The target is the bacterial RsbT co-antagonist protein RsbRD N-terminal domain-containing protein.

Target sequence: MELQKALANKKKEILSLWIERTLDSYASPGFFKQSQDPFANPVGSNISAGLTSIYELLLTDTDQQAYCQPIDQVVRIRAVQDFTPAQAVAPFLELKWVVKQVFSLDKETKPLLGLLDQLDCTIDGIALTAFNIYSECREQLYQNRIRELKSGSAILTDAACPSALMRQHLDTSGPDAGK

Starting minibinder: GIMRRLKRLYEEIKRAFDSGSKSNEELFEIAINFVERNAVELSKDDALINLSAFVLSGELFVEEFLEMIRKIL

All structures and binding changes here are computed predictions, not lab measurements.

## Trial 1: Asparagine 50 to glutamate

The first edit changes asparagine 50 to glutamate in the binder's third helix. Asn50 lies against the target's Phe32, Asn41, Pro42 and Val43, and hydrogen bonds to the Val43 backbone.

With this edit, predicted binding weakens sharply, and no reliable bound arrangement emerges. Glutamate brings a negative charge and cannot donate a hydrogen bond, which probably suits this uncharged patch poorly. The starting design remains the parent, the best design so far and the basis for the next edit.

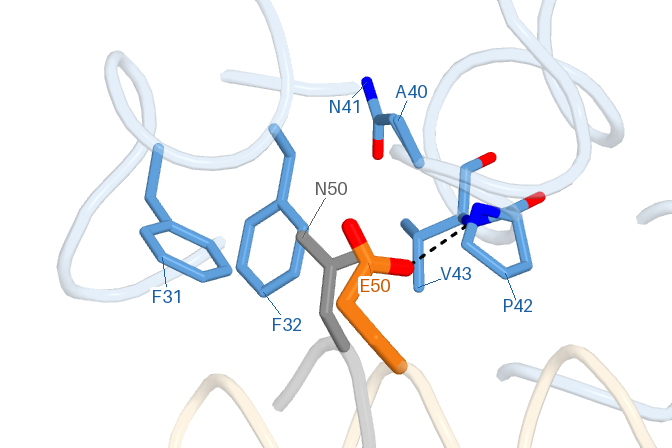
Asparagine 50 (gray) to glutamate (orange), with target residues including Phe32, Asn41, Pro42 and Val43 in blue. These views use one predicted model apiece and draw its polar contacts as dashes; a bond that most other predictions lack is treated as absent in the text.

## Trial 2: Tyrosines at 46 and 53

This trial changes aspartate 46 to tyrosine and alanine 53 to tyrosine, both in helix 3. Asp46 hydrogen bonds to the target's Ser28 and touches its Phe31 and Phe32, while Ala53 sits against its Pro42, Val43 and Ile77.

The double variant is expected to bind far more weakly than the parent, and it is dropped. Its placement is uncertain. A large ring may not fit where alanine sat, though either edit could be responsible.

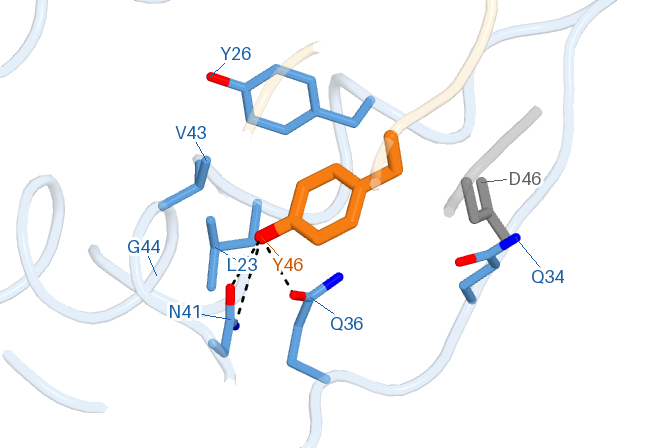
Aspartate 46 to tyrosine, with target residues including Tyr26, Gln34, Asn41 and Val43.

## Trial 3: Phenylalanine 61 to tryptophan

In the binder's loop after helix 3, Phe61 rests on the target's Phe39. The edit is phenylalanine 61 to tryptophan.

This variant is predicted to bind much less avidly than the parent, which stays. There are no dependable new contacts to inspect, but the larger ring may be hard to accommodate.

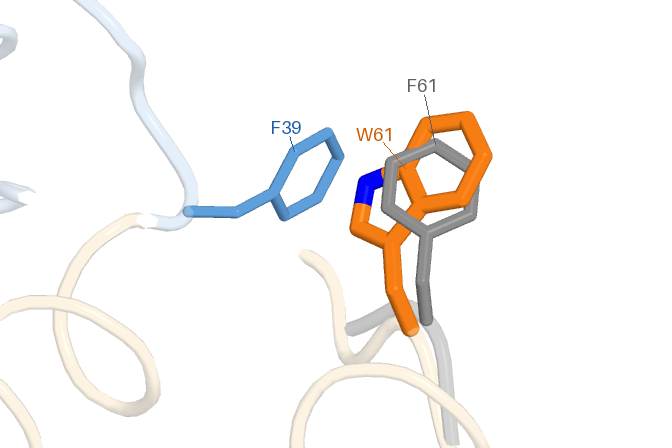
Phenylalanine 61 to tryptophan, overlaid on the parent's pose beside the target's Phe39.

## Trial 4: Aspartate 46 to alanine

The binder is altered by changing aspartate 46 to alanine, at the position facing the target's Ser28, Phe31 and Phe32.

Its predicted grip is thereby loosened, and the parent is kept. The variant cannot be placed with confidence. A lone methyl group may offer this patch too little to make up for the aspartate's contacts.

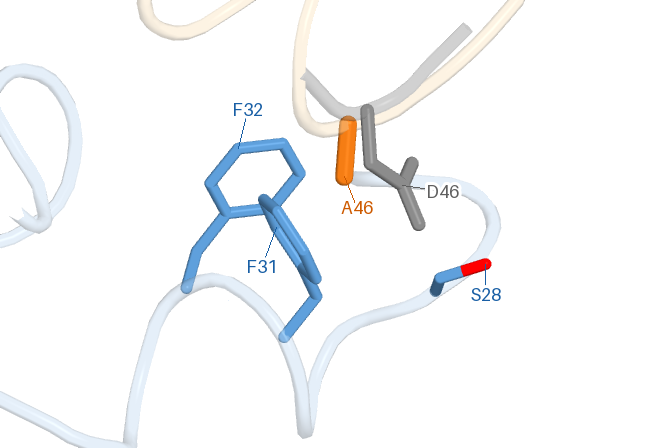
Aspartate 46 to alanine, overlaid on the parent's pose with the target's Ser28, Phe31 and Phe32.

## Trial 5: Glutamine at 50, lysine at 64

Two edits come together: asparagine 50 to glutamine and glutamate 64 to lysine. Asn50 meets the target's Phe32 and its stretch from Asn41 to Val43, while Glu64, in helix 4, touches its Phe39.

In the presence of both, modelled binding appears greatly enhanced, and this variant becomes the parent. Gln50 keeps the old contacts, including the bond to the Val43 backbone, and adds a hydrogen bond to the target's Asn41 and a contact with its Phe31. Lys64 still touches Phe39, while the binder's Met68 leaves the target's Pro42.

Glutamine is about as long as the glutamate of trial 1, so its neutral, hydrogen-donating amide plausibly matters. Lys64 may share the credit.

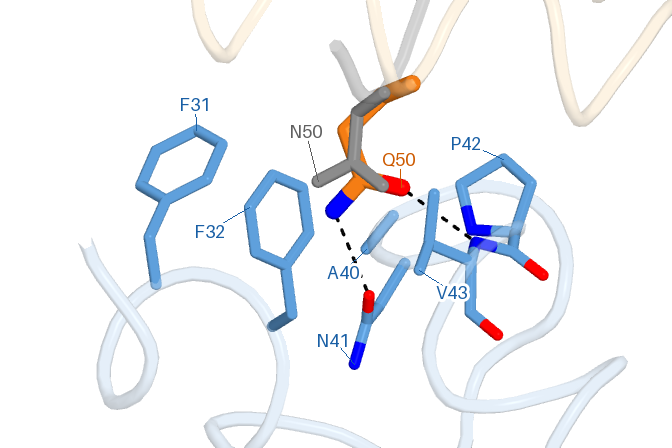
Asparagine 50 to glutamine among the target's Phe31, Phe32, Asn41, Pro42 and Val43.

## Trial 6: Leucine 56 to arginine

Leu56, in the binder's helix 3, nestles against the target's Arg76, Ile77 and Val80. The edit is leucine 56 to arginine.

After this edit, the binder is expected to show a large loss in affinity relative to the parent, which is retained. No convincing complex forms in the prediction, perhaps because a positive charge now faces two hydrophobic side chains and another arginine.

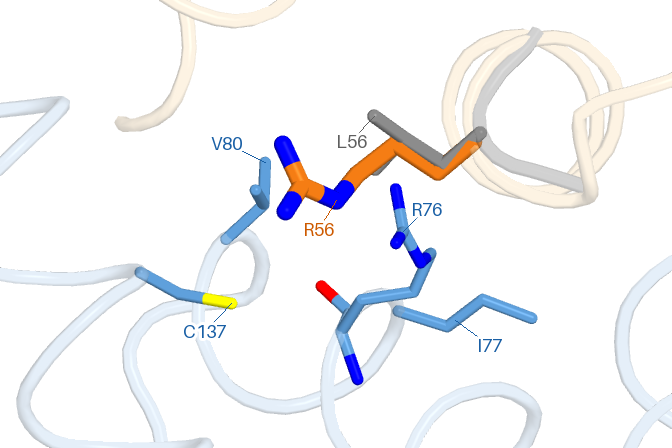
Leucine 56 to arginine, overlaid on the parent's pose with the target's Arg76, Ile77 and Val80.

## Trial 7: Aspartate 46 to glutamine

This edit changes aspartate 46 to glutamine, replacing the binder's hydrogen bond partner for the target's Ser28.

With glutamine here, predicted binding holds steady, and the edit is not carried forward. Gln46 both bonds to and leans on Ser28, and still touches the target's Phe31 and Phe32. The negative charge therefore seems dispensable.

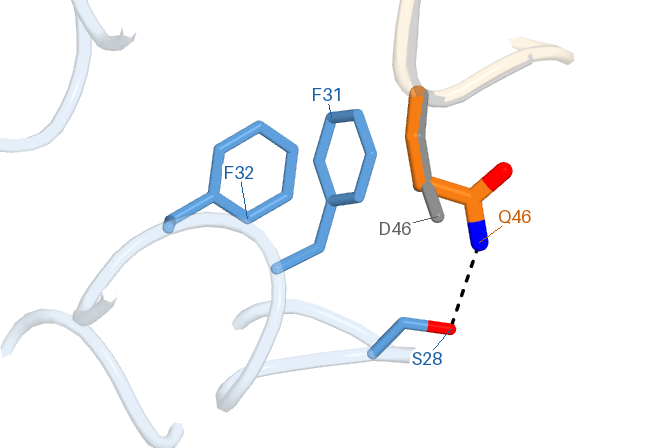
Aspartate 46 to glutamine, with the parent overlaid on the new pose near the target's Ser28, Phe31 and Phe32.

## Trial 8: Phenylalanine at 46, arginine at 47

Neighbors in helix 3 change together: aspartate 46 to phenylalanine and alanine 47 to arginine. Asp46 contacts the target's Ser28, Phe31 and Phe32, whereas Ala47 only grazes Phe31.

This variant is predicted to show much weaker binding than the parent, and it is set aside. Its position on the target is unresolved. Two large side chains may crowd Phe31, but their effects cannot be separated.

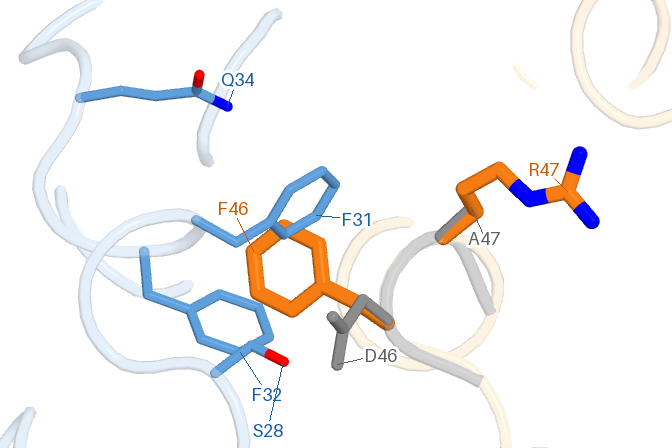
Aspartate 46 to phenylalanine and alanine 47 to arginine, overlaid on the parent's pose with the target's Ser28, Phe31, Phe32 and Gln34.

## Trial 9: Glutamate 36 to tyrosine

In the binder's helix 2, Glu36 touches the target's Leu141 and hydrogen bonds to its Asn144. The edit is glutamate 36 to tyrosine.

The variant is predicted to bind more avidly than the parent, and it takes over that role. The binder shifts, and Tyr36 lies across the target's Val80, Gln140, Leu141 and Asn144. A broad ring probably covers this partly hydrophobic surface better than a charged side chain does.

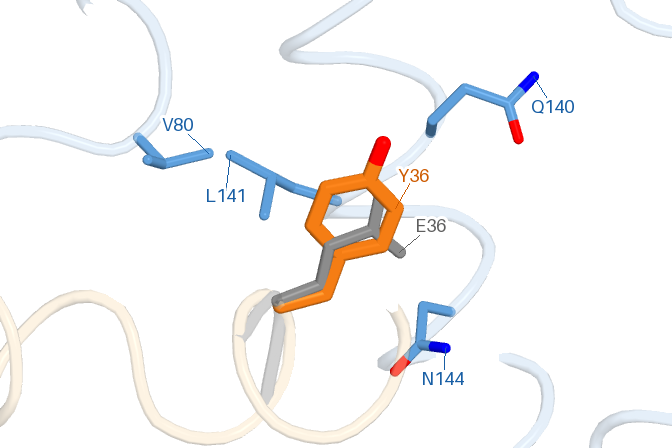
Glutamate 36 to tyrosine, with the old binder overlaid on the new pose beside the target's Val80, Gln140, Leu141 and Asn144.

## Trial 10: Phenylalanine 61 to aspartate

The binder is altered by changing phenylalanine 61 to aspartate, at the loop position touching the target's Phe39.

Its computed grip stays about as it was, so the parent keeps Phe61. The binder repositions, and Asp61 makes no lasting contact. Together with trial 3, this suggests that the position tolerates losing its ring better than gaining a larger one.

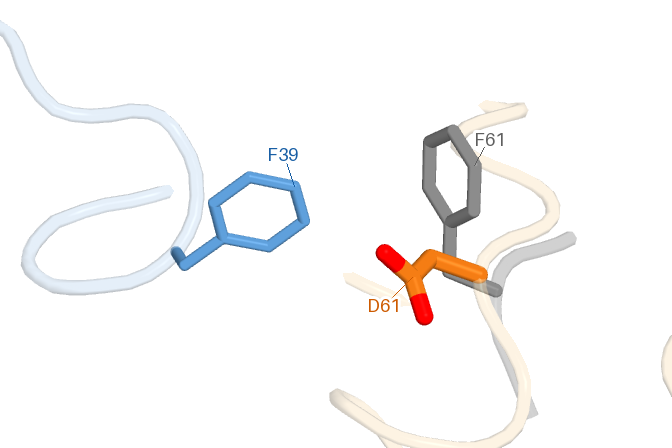
Phenylalanine 61 to aspartate, with the target's Phe39.

## Trial 11: Glutamine at 30, tyrosine at 46

The edits are isoleucine 30 to glutamine and aspartate 46 to tyrosine. Ile30, in helix 2, touches the target's Ser163, and Asp46 meets its Ser28, Phe31 and Phe32.

In the presence of this pair, predicted binding appears diminished, and neither edit is kept. Gln30 has no consistent partner, and the binder's Tyr36 loses the target's Asn144. Tyr46, however, retains the Ser28 hydrogen bond and both phenylalanine contacts. The cost may therefore lie in helix 2, although neither edit is tested alone.

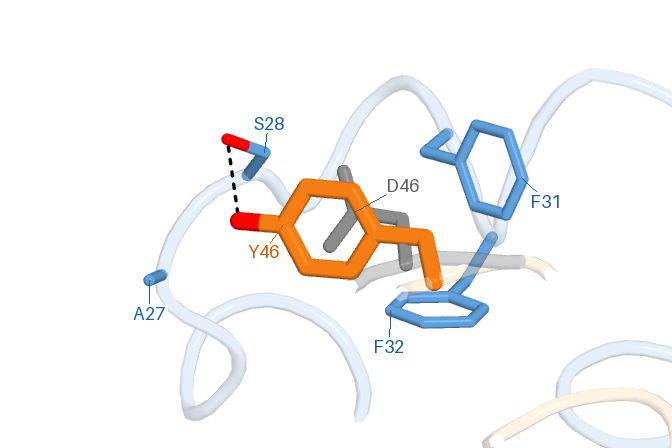
Aspartate 46 to tyrosine beside the target's Ala27, Ser28, Phe31 and Phe32.

## Trial 12: Glutamate 29 to glutamine

Next comes glutamate 29 to glutamine, at a position in the binder's helix 2 with no persistent target contact.

After this edit, the binder is expected to match the parent in affinity, and the parent stays. Gln29 finds no regular partner either, which probably explains why removing the charge matters little.

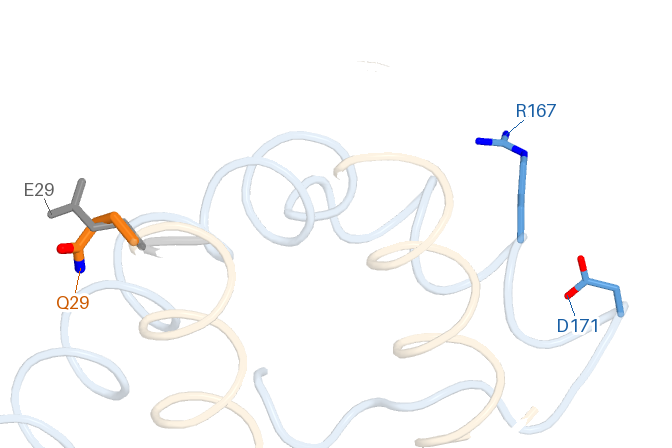
Glutamate 29 to glutamine, with the target's Arg167 and Asp171.

## Trial 13: Glutamate 29 to lysine

Changing glutamate 29 to lysine reverses the charge at the same unengaged position.

With lysine, modelled binding holds steady, and Glu29 is retained. The binder shifts, yet Lys29 does not settle against the target. Charge here seems to have little influence.

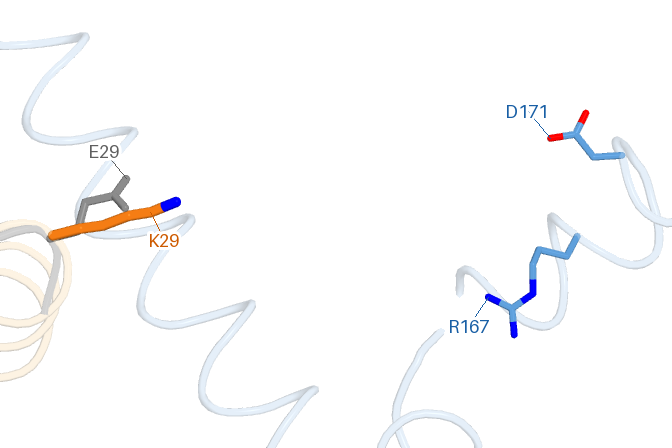
Glutamate 29 to lysine, with the target's Arg167 and Asp171.

## Trial 14: Arginine at 12, glycine at 37

This trial combines glutamate 12 to arginine in helix 1 with arginine 37 to glycine in helix 2. Glu12 touches the target's Cys161, and Arg37 lies against its Glu148.

The variant is expected to bind far more weakly than the parent, and it is dropped. It has no trustworthy bound structure. Glycine removes a positive side chain beside Glu148 and may destabilize the helix, though Arg12 could also contribute.

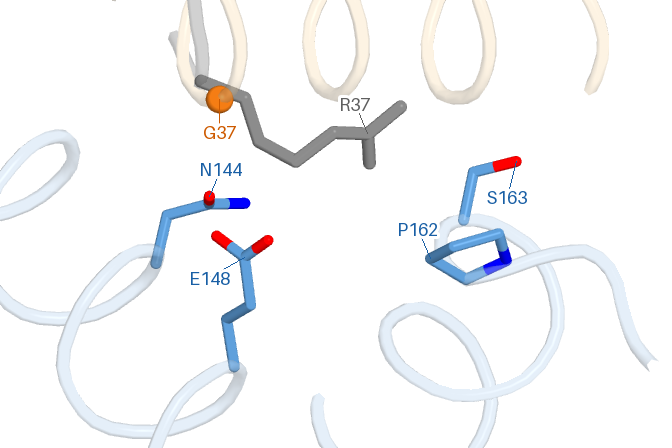
Arginine 37 to glycine, overlaid on the parent's pose with the target's Asn144, Glu148, Pro162 and Ser163.

## Trial 15: Proline at 46, leucine at 54

Helix 3 receives two edits, aspartate 46 to proline and phenylalanine 54 to leucine. Asp46 contacts the target's Ser28, Phe31 and Phe32, and Phe54 rests on its Phe39 and Pro42.

This variant is predicted to bind more avidly than the parent, and both edits are kept. Pro46 touches only Phe31, while Leu54 retains Phe39 and Pro42. The binder shifts, its Ser57 gains a hydrogen bond to the target's Asn46, and its Met68 returns to Pro42.

Proline is often tolerated near the start of a helix, and the smaller leucine may let the binder settle differently. That could outweigh the lost Ser28 bond, but neither edit can claim the gain alone.

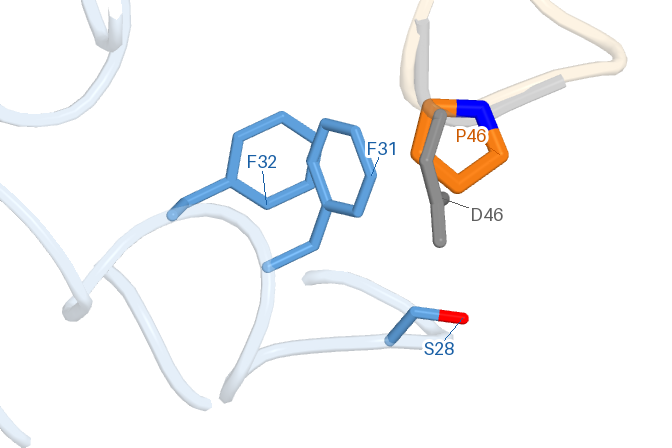
Aspartate 46 to proline, with the target's Ser28, Phe31 and Phe32.

## What this target wants

The best design comes from trial 15. It carries Tyr36, Pro46, Gln50, Leu54 and Lys64, and is predicted to bind far better than the start.

Its sequence: GIMRRLKRLYEEIKRAFDSGSKSNEELFEIAINFVYRNAVELSKDPALIQLSALVLSGELFVEKFLEMIRKIL

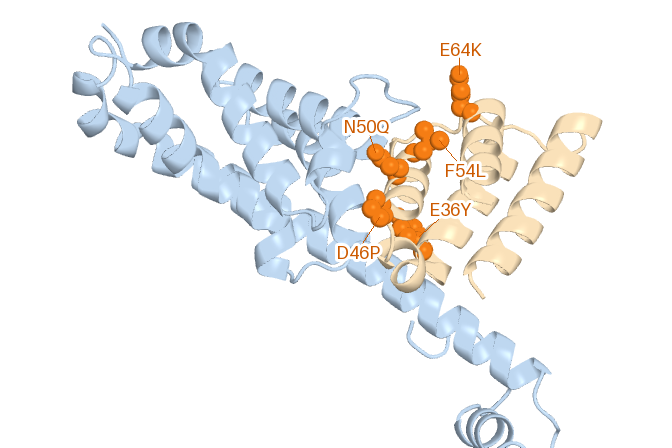
The final complex, with the target pale blue, the binder pale orange and side chains that differ from the start as orange spheres.

The predictions favor an interface centered on the binder's helix 3. Position 50 suits a neutral amide, with glutamine bonding to the target's Asn41 and Val43 backbone. Around it sit nonpolar side chains: a small Ala53, Leu54 against the target's Phe39 and Pro42, and Leu56 against its Ile77 and Val80. Binder position 46 accepts aspartate or glutamine, and the best design pairs proline there with Leu54. On helix 2, the predictions favor a tyrosine ring at 36 and, less certainly, keeping Arg37 beside the target's Glu148.

They disfavor glutamate at binder position 50, arginine at 56, tryptophan at 61 and alanine at 46. Bulky residues at 47 or 53, aromatic rings at 46, glutamine at 30, arginine at 12 and glycine at 37 also look risky, though that evidence comes only from paired edits. Charge at 29 and the ring at 61 appear to matter little.